The target is a carrier domain-containing protein from Actinomycetes.

Target sequence: MTSSTRQSAEELLDLLTTEFGATEGSTAETPFDMMEFDSLVLVEVAVELSRRFGTEVPHEEVQEAGNVTGTVELLKSKGVAV

Starting nanobody, numbered sequentially along the chain: QVQLVESGGGLVQVGGSLRLSCVVSGSSFRFYPVGWYRQAPGKRREMVADITGNGITNYAGSVKGRFTISRDNAKKTSYLQMNNVKPEDTGVYYCRLEGLTDYWGQGTQVTVSS

The predicted pose of the binder on its target:
């Protein structure tokens, strides 16, 4: 895991905690269901990520990514500078 | 707590150039689109330009081709390069961090003189 990937994951975790209510004590490796994120919350997260980066981020792919670190890798695969 | 501070405003002659800066603290800057807005006396605040976290830009028709928005995620800063300014560009310029809750700066005055 690169320094850039770690920093981006910490920033995404902060976003999820601040704006989406991720459970206290969550880390970038905590599975989304352990953050108390259901499929509706993941849809909302995917919509916001798509809007904020101007690229399509399907919620199914966020679910498959499984956690914050996986989601950063997903964003990188779509050409997002994270 | 999120804070946005605009700077770089001032007096500029018609046809001149000016660069505005918006420095952001207290947020995960790269995950927020940034917008620049302006308000002339007696008018409503209007969008000038915005930029996504991935650098995709959008401009109001009145500034397209003259203004350029950019961002530097490492410095948590957005820039608005204003070229070939016109009297109608006079106003207070605000930056906006576009999350689920919007965050606004206090604004910087730009005055275009003939």
């Amino acid at each position: 895991m690169t320094s850039s990937t770690r920093q981006s994951a910490e920033e995404l975790l902060d976003l999820l905690t601040t704006e989406f209510g991720a459970t206290e004590g969550s880390t970038a490796e905590t599975p989304f269901d352990m953050m108390e994120f259901d499929s509706l919350v993941l849809v909302e997260v995917a919509v916001e990520l798509s809007r904020r980066f101007g690229t399509e981020v399907p919620h199914e792919e966020v679910q498959e990514a499984g956690n914050v670190t996986g989601t950063v890798e997903l964003l990188k695969s779509k050409g997002v500078a994270v | 707590q999120v804070q946005l501070v605009e700077s770089g405003g001032g007096l500029v002659q018609v046809g001149g150039s000016l660069r505005l800066s918006c420095v952001v603290s207290g947020s995960s800057f790269r995950f927020y689109p940034v917008g620049w807005y302006r308000q002339a006396p007696g008018k409503r605040r209007e969008m000038v330009a915005d930029i996504t976290g991935n650098g995709i830009t959008n401009y109001a028709g009145s500034v397209k081709g003259r203004f350029t928005i950019s961002r530097d995620n490492a410095k948590k800063t957005s820039y608005l390069q204003m070229n070939n300014v016109k009297p109608e560009d006079t106003g207070v310029y605000y930056c906006r961090l576009e999350g689920l809750t919007d965050y606004w700066g206090q604004g910087t005055q730009v005055t275009v003189s003939s």

All structures and binding effects described here were predicted by computation, and none was measured.

## Round 1: positions 33 and 55

I'd call proline 33 to isoleucine, made with glycine 55 to aspartate, a predicted winner for binding the target. In the binder's CDR1, Pro33 had rested against the target's helical Arg52, and Ile33 reached the neighbouring Arg51 as well. A branched hydrocarbon is well suited to lying along arginine stems. Position 55, in CDR2, made no lasting contact as either residue, and the binder's Glu98 lost a backbone hydrogen bond to the target's Arg51. The wider packing may explain the gain, but neither substitution was tested alone. Both were carried forward in the new incumbent.

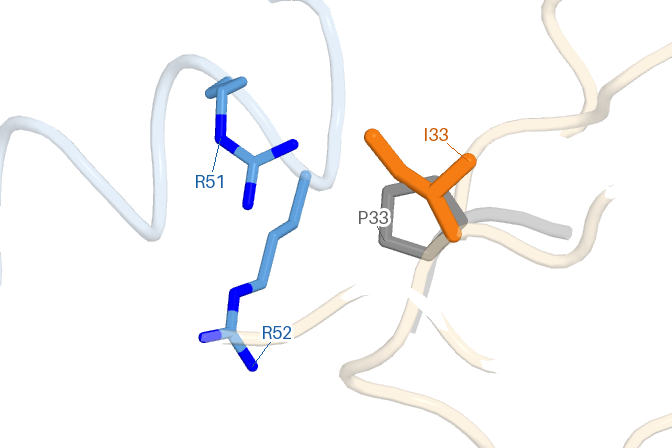
Proline 33 to isoleucine beside target Arg51 and Arg52, with the old side chain in gray, the new one in orange and target residues in blue. These views use one predicted model apiece and draw its polar contacts as dashes; a bond that most other predictions lack is treated as absent in the text.

## Round 2: position 33

With isoleucine 33 to leucine, predicted affinity fell. Leu33 still touched the target's Arg51 but lost Arg52. Since the two side chains are isomers, shape probably mattered, with isoleucine's branch near the backbone fitting the arginine pair better. Ile33 stayed.

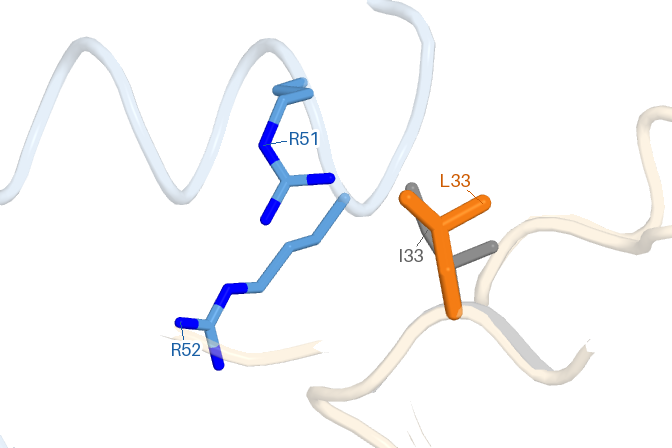
Isoleucine 33 to leucine, with target Arg51 and Arg52.

## Round 3: position 30

The computed change in binding for arginine 30 to asparagine was a decrease. Arg30, in CDR1, had formed a salt bridge with the target's Glu11, hydrogen-bonded to the backbone of its Ala81 and leaned on its Val82. The shorter, neutral Asn30 managed only a hydrogen bond to Glu11. A new salt bridge from the binder's Glu98 to the target's Arg51 apparently did not make up for the lost charge and reach, and Arg30 was retained.

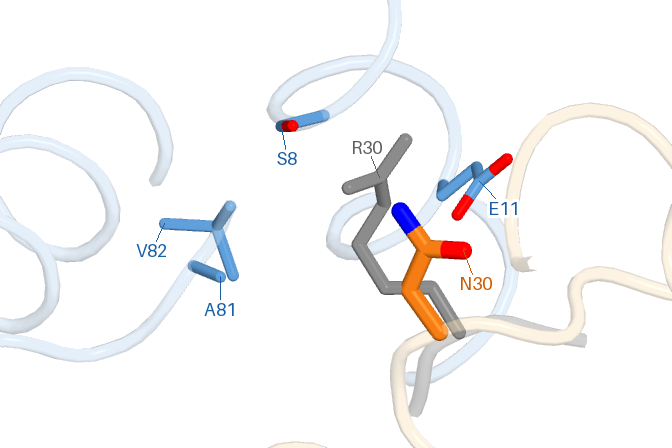
Arginine 30 to asparagine, with target Ser8, Glu11, Ala81 and Val82.

## Round 4: position 100

I'd rate leucine 100 to tryptophan a heavy loser for predicted binding. Leu100, in CDR3, had nestled against the target's Glu19, Phe20 and Glu48, with its backbone hydrogen-bonded to Glu19. The tryptophan variant could not be placed reliably on the target, so its contacts are unknown. The broad, rigid indole may have been too bulky for this site, and the incumbent stood.

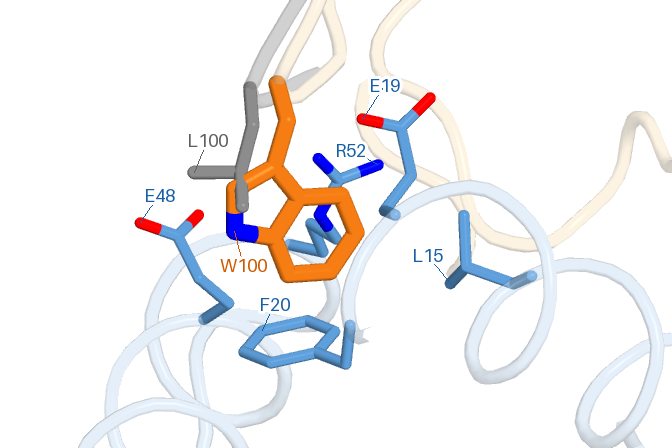
Leucine 100 to tryptophan, with target Leu15, Glu19, Phe20, Glu48 and Arg52.

## Round 5: position 100

On changing leucine 100 to glutamine, expected affinity dropped sharply. Gln100 preserved the backbone hydrogen bond and packing with the target's Glu19 but let go of Phe20 and Glu48. The binder's Ile33 also slipped off the target's Arg51, while binder residues 28, 30 and 98 gained polar contacts. I infer that the packing around Phe20, poorly served by a polar amide, was worth more than those additions. Leu100 remained.

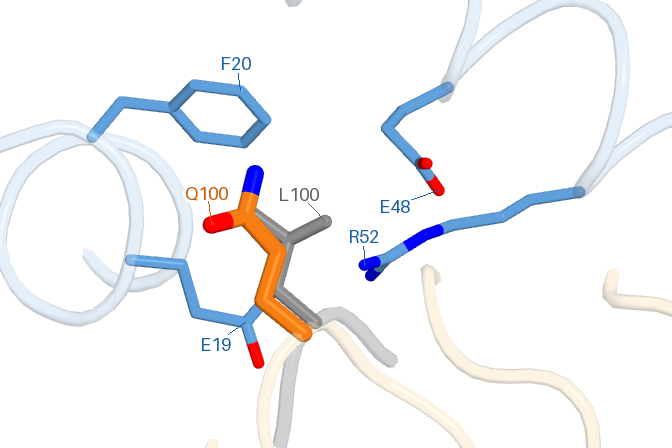
Leucine 100 to glutamine, with target Glu19, Phe20, Glu48 and Arg52.

## Round 6: positions 32 and 52

For tyrosine 32 to serine together with threonine 52 to valine, the predicted change in binding was a large decrease. The binder's Tyr32 had covered the target's Leu15 and Glu19, whereas its Thr52, in CDR2, had only grazed the target's Arg51, Arg52 and Phe53. No trustworthy arrangement of the complex emerged. Removing the aromatic ring is a plausible cause, but the valine cannot be cleared, and neither was kept.

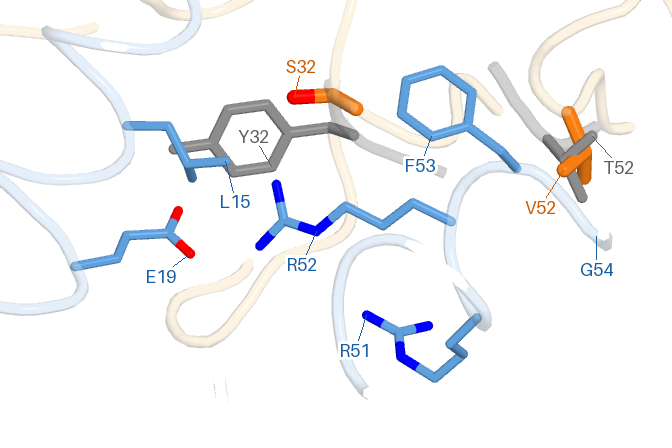
Tyrosine 32 to serine and threonine 52 to valine, with target Leu15, Glu19, Arg51, Arg52, Phe53 and Gly54.

## Round 7: position 28

I'd count serine 28 to histidine a loser for modelled binding. Ser28, in CDR1, had sat against the target's Glu11, with a backbone hydrogen bond to Asp14. His28 packed along the same helix on Glu11, Asp14 and Leu15, and hydrogen-bonded to Asp14. The binder's Arg30 traded its hydrogen bond to the target's Ala81 for one to Ser8, and its Tyr32 gained one to the target's Glu19. These richer contacts do not explain the decline, though the ring may have nudged the loop out of place. The substitution was dropped.

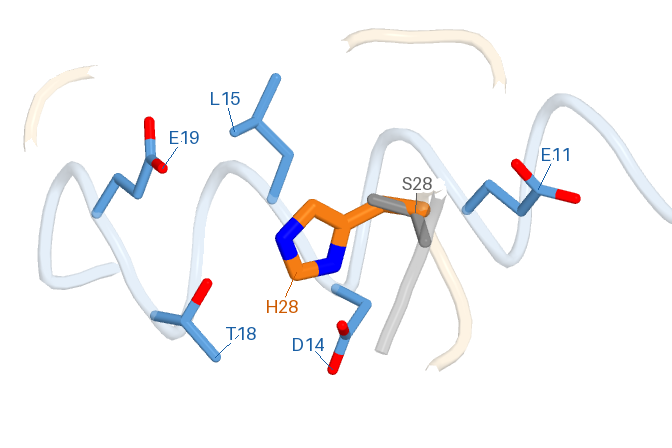
Serine 28 to histidine, with target Glu11, Asp14, Leu15, Thr18 and Glu19.

## Round 8: positions 31 and 33

With phenylalanine 31 to tryptophan and isoleucine 33 to aspartate, computed affinity fell steeply. The binder's Phe31 had lodged among the target's Glu11, Leu12, Leu15, Leu49, Phe53 and Leu75, a largely hydrophobic pocket, and its backbone had hydrogen-bonded to the target's Arg52. The variant had no dependable binding orientation. Tryptophan may have overfilled the pocket, or aspartate, despite its complementary charge, may have forfeited Ile33's packing on the target's Arg51 and Arg52. Both were discarded.

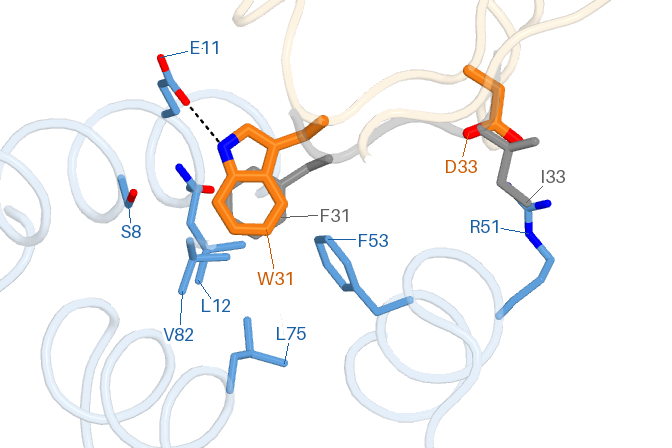
Phenylalanine 31 to tryptophan and isoleucine 33 to aspartate, with target Ser8, Glu11, Leu12, Arg51, Phe53, Leu75 and Val82.

## Round 9: position 56

The modelled effect of isoleucine 56 to valine was weaker binding. Ile56, in CDR2, had lain against Gly54 in a target loop, and Val56 made no persistent contact. Glycine has no side chain to meet a partner halfway, so isoleucine's extra carbon was probably needed to close the gap. Ile56 stayed.

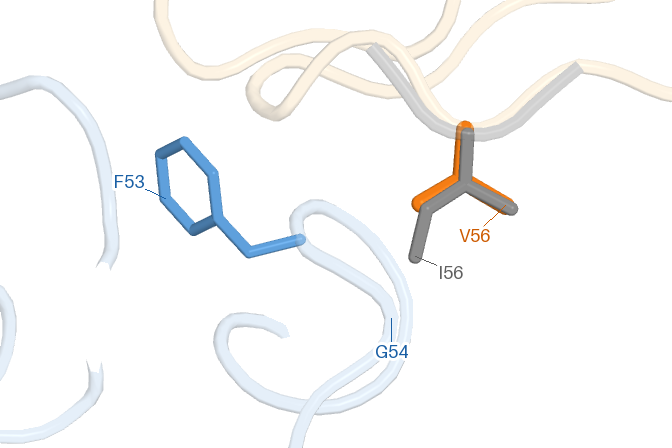
Isoleucine 56 to valine, with target Phe53 and Gly54.

## Round 10: positions 32 and 99

I'd call tyrosine 32 to tryptophan, paired with glycine 99 to aspartate, a major loser for predicted binding. The binder's Tyr32 had packed on the target's Leu15 and Glu19, and its Gly99, in CDR3, had just brushed the target's Glu19, Arg51 and Arg52. The variant's position on the target was too uncertain to interpret. A larger ring could have crowded the helix, or the aspartate could have strained CDR3 or repelled Glu19. Neither went forward.

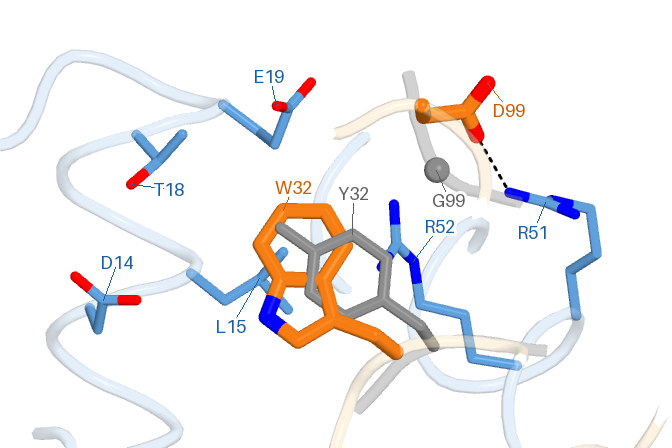
Tyrosine 32 to tryptophan and glycine 99 to aspartate, with target Asp14, Leu15, Thr18, Glu19, Arg51 and Arg52.

## Round 11: positions 30 and 103

After arginine 30 to aspartate and tyrosine 103 to phenylalanine, expected affinity was far lower. Asp30 gave up the arginine's contacts with the target's Glu11, Ala81 and Val82, and put a negative charge close to Glu11. In CDR3, Tyr103 had only skimmed the target's Thr18, and Phe103 held no contact. The binder's Ser28 gained a hydrogen bond to the target's Asp14. Charge repulsion is the likelier cause and would fit round 3, although the substitutions were not separated. The incumbent was unchanged.

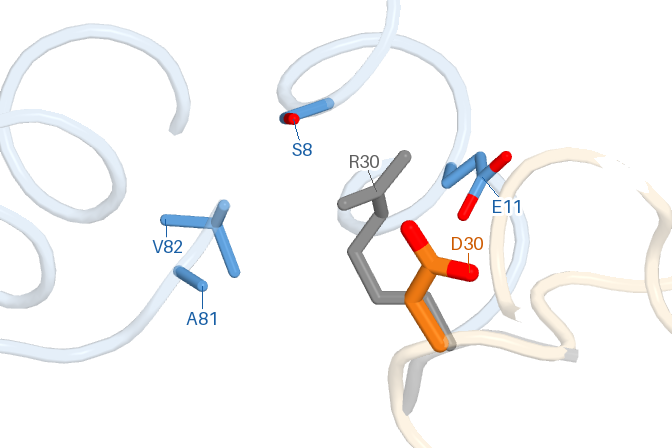
Arginine 30 to aspartate, with target Ser8, Glu11, Ala81 and Val82.

## Round 12: position 54

The predicted change in binding for asparagine 54 to isoleucine was a decrease. Asn54, in CDR2, had packed on the target's Phe53, and Ile54 added the target's loop residues Val80 and Ala81. CDR1 shifted too, gaining contacts with the target's Glu11, Asp14 and Val82, but the binder's Arg30, Phe31 and Ile33 lost the target's Ala81, Leu15 and Arg51, respectively. The local gain may have come at the expense of better contacts elsewhere, and Asn54 was kept.

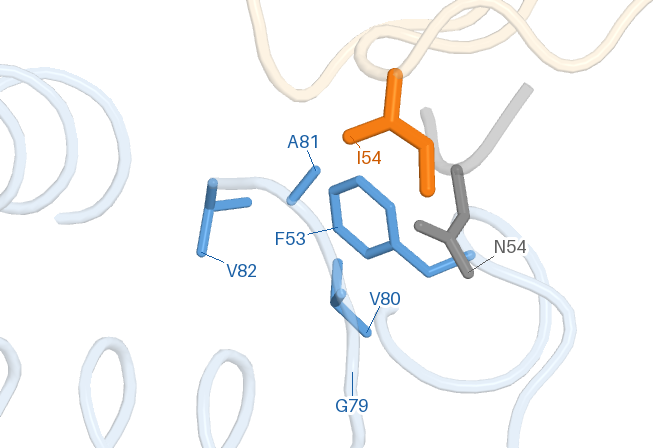
Asparagine 54 to isoleucine, with target Phe53, Gly79, Val80, Ala81 and Val82.

## Round 13: position 54

I'd judge asparagine 54 to threonine a heavy loser for computed binding. Thr54 touched the target's Phe53 and Val80, while the binder's Arg30 switched its hydrogen bond from the target's Ala81 to Ser8. So modest a rearrangement hardly accounts for the size of the loss. Asparagine readily adopts turn conformations that many other residues resist, so it may have been supporting the shape of CDR2. It stayed in place.

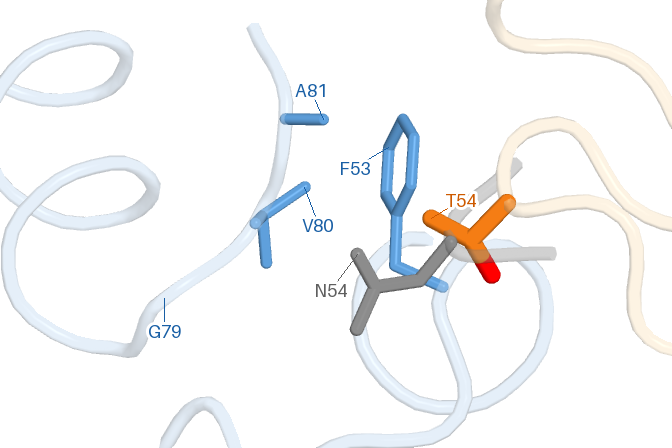
Asparagine 54 to threonine, with target Phe53, Gly79, Val80 and Ala81.

## Round 14: position 28

With serine 28 to proline, predicted affinity rose. Pro28 gave up the backbone hydrogen bond to the target's Asp14, kept the packing on Glu11 and added Leu15. Histidine had also reached Leu15, so that contact alone is an unlikely explanation. Proline's compact ring may have supplied it without crowding, while also stiffening CDR1. This design became the incumbent.

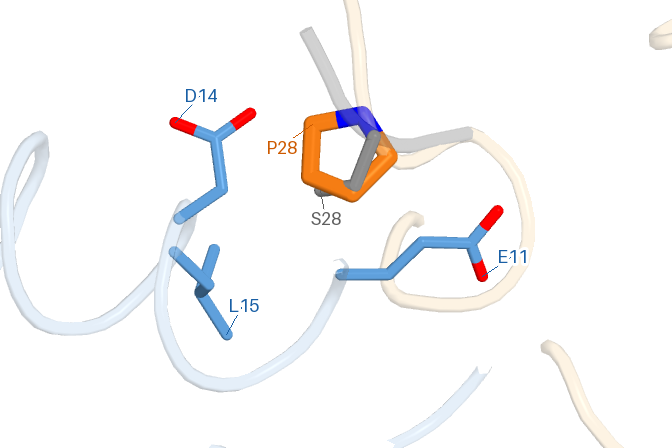
Serine 28 to proline, with target Glu11, Asp14 and Leu15.

## Round 15: position 100

For leucine 100 to arginine, computed binding was essentially unchanged. Arg100 preserved the packing on the target's Glu19, Phe20 and Glu48, hydrogen-bonded to the backbone of Glu19 and added a salt bridge to the target's Glu44. Its long, flexible stem apparently stood in for leucine as glutamine and tryptophan had not. The salt bridge brought no evident gain, perhaps because charged groups must shed water to pair. The incumbent kept Leu100.

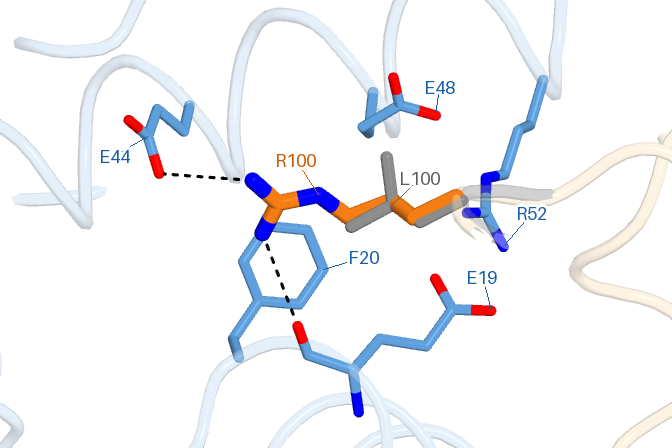
Leucine 100 to arginine, with target Glu19, Phe20, Glu44, Glu48 and Arg52.

## Round 16: position 32

I'd call tyrosine 32 to phenylalanine a winner for predicted binding. In the Pro28 incumbent, Tyr32 had packed only on the target's Leu15, whereas Phe32 lay against both Leu15 and Glu19. Removing the hydroxyl probably let a ring of the same size settle more closely on the helix. Phe32 joined the incumbent.

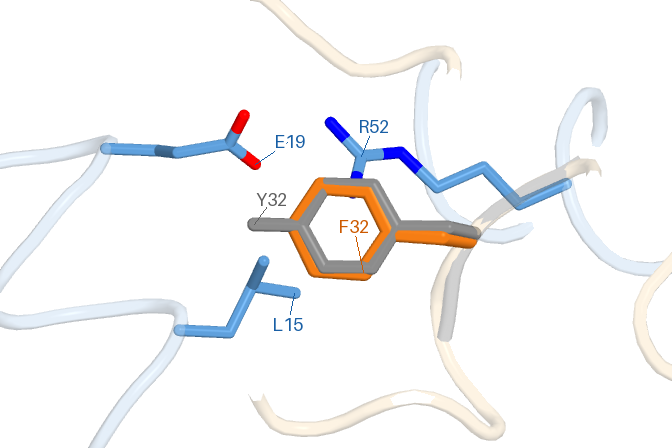
Tyrosine 32 to phenylalanine, with target Leu15, Glu19 and Arg52.

## Round 17: positions 54 and 100

With asparagine 54 to leucine and leucine 100 to arginine, modelled affinity dropped a long way. Leu54 extended the packing from the target's Phe53 to its Thr55 and Val80. Arg100 repeated its round 15 contacts, including the salt bridge to the target's Glu44, but the binder's Phe32 lost the target's Glu19. Because arginine alone had been neutral and other replacements of Asn54 had fared badly, I suspect the leucine, though an incompatibility between Arg100 and Phe32 remains possible. Neither substitution was adopted.

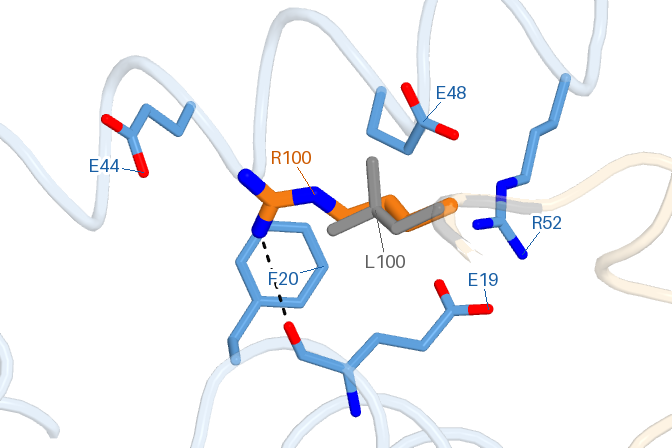
Leucine 100 to arginine, with target Glu19, Phe20, Glu44, Glu48 and Arg52.

## Round 18: position 28

The expected change in binding for proline 28 to phenylalanine was a decrease. Phe28 left the target's Glu11 and Leu15 for Asp14 and Thr18. The binder's Ser27 and Phe29 picked up hydrogen bonds to the target's Asp14 and Glu11, respectively, while its Thr52 lost the target's Phe53. As with histidine, a bulky ring seems to have repositioned CDR1, and Pro28 was retained.

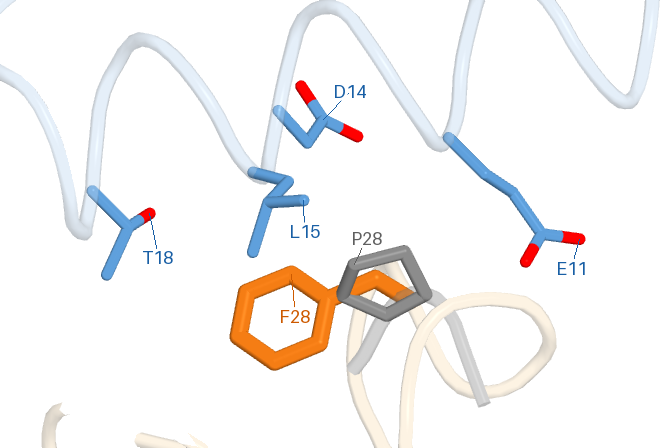
Proline 28 to phenylalanine, with target Glu11, Asp14, Leu15 and Thr18.

## The final design

The best design was the incumbent from round 16, carrying serine 28 to proline, tyrosine 32 to phenylalanine, proline 33 to isoleucine and glycine 55 to aspartate. It was predicted to bind far better than the starting nanobody, with a confidently modelled interface.

Final sequence: QVQLVESGGGLVQVGGSLRLSCVVSGSPFRFFIVGWYRQAPGKRREMVADITGNDITNYAGSVKGRFTISRDNAKKTSYLQMNNVKPEDTGVYYCRLEGLTDYWGQGTQVTVSS

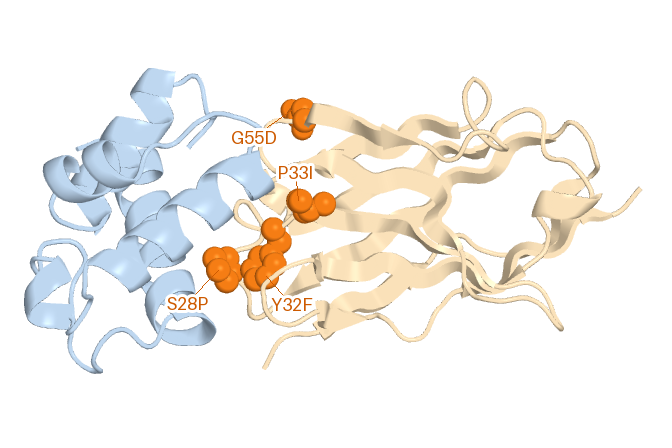
The whole final complex, with the target in pale blue, the binder in pale orange and the side chains that differ from the start as orange spheres.

## What this target wants from a binder

The predictions favored an interface carried mainly by CDR1. They preferred a compact proline at 28 against the target's Glu11 and Leu15, and a long, positive arginine at 30 bridging its Glu11 and Ala81. Phenylalanine at 31 filled the target's pocket of Leu12, Leu15, Leu49 and Phe53, although its only alternative was tested in a pair. A plain phenyl ring at 32 suited the target's Leu15 and Glu19, and isoleucine at 33 spanned its Arg51 and Arg52.

In CDR2, the favored design paired the backbone of the binder's Gly53 with that of the target's Arg52, set Thr52 and Asn54 against the target's Phe53, and used the full length of Ile56 to reach the target's Gly54. In CDR3, position 100 did best with a side chain able to pack on the target's Glu19, Phe20 and Glu48, whether leucine or, before Phe32 was introduced, arginine.

The predictions argued against bulky aromatic rings at 28, losing the positive charge at 30, leucine at 33, replacing Asn54, shortening Ile56, and glutamine or tryptophan at 100. Tryptophan at 31 or 32 and serine at 32 also appeared in poorly scoring pairs, though their own share is unknown. Extra hydrogen bonds and salt bridges often brought no predicted benefit, and the better designs were those with close packing from side chains of the right size and shape.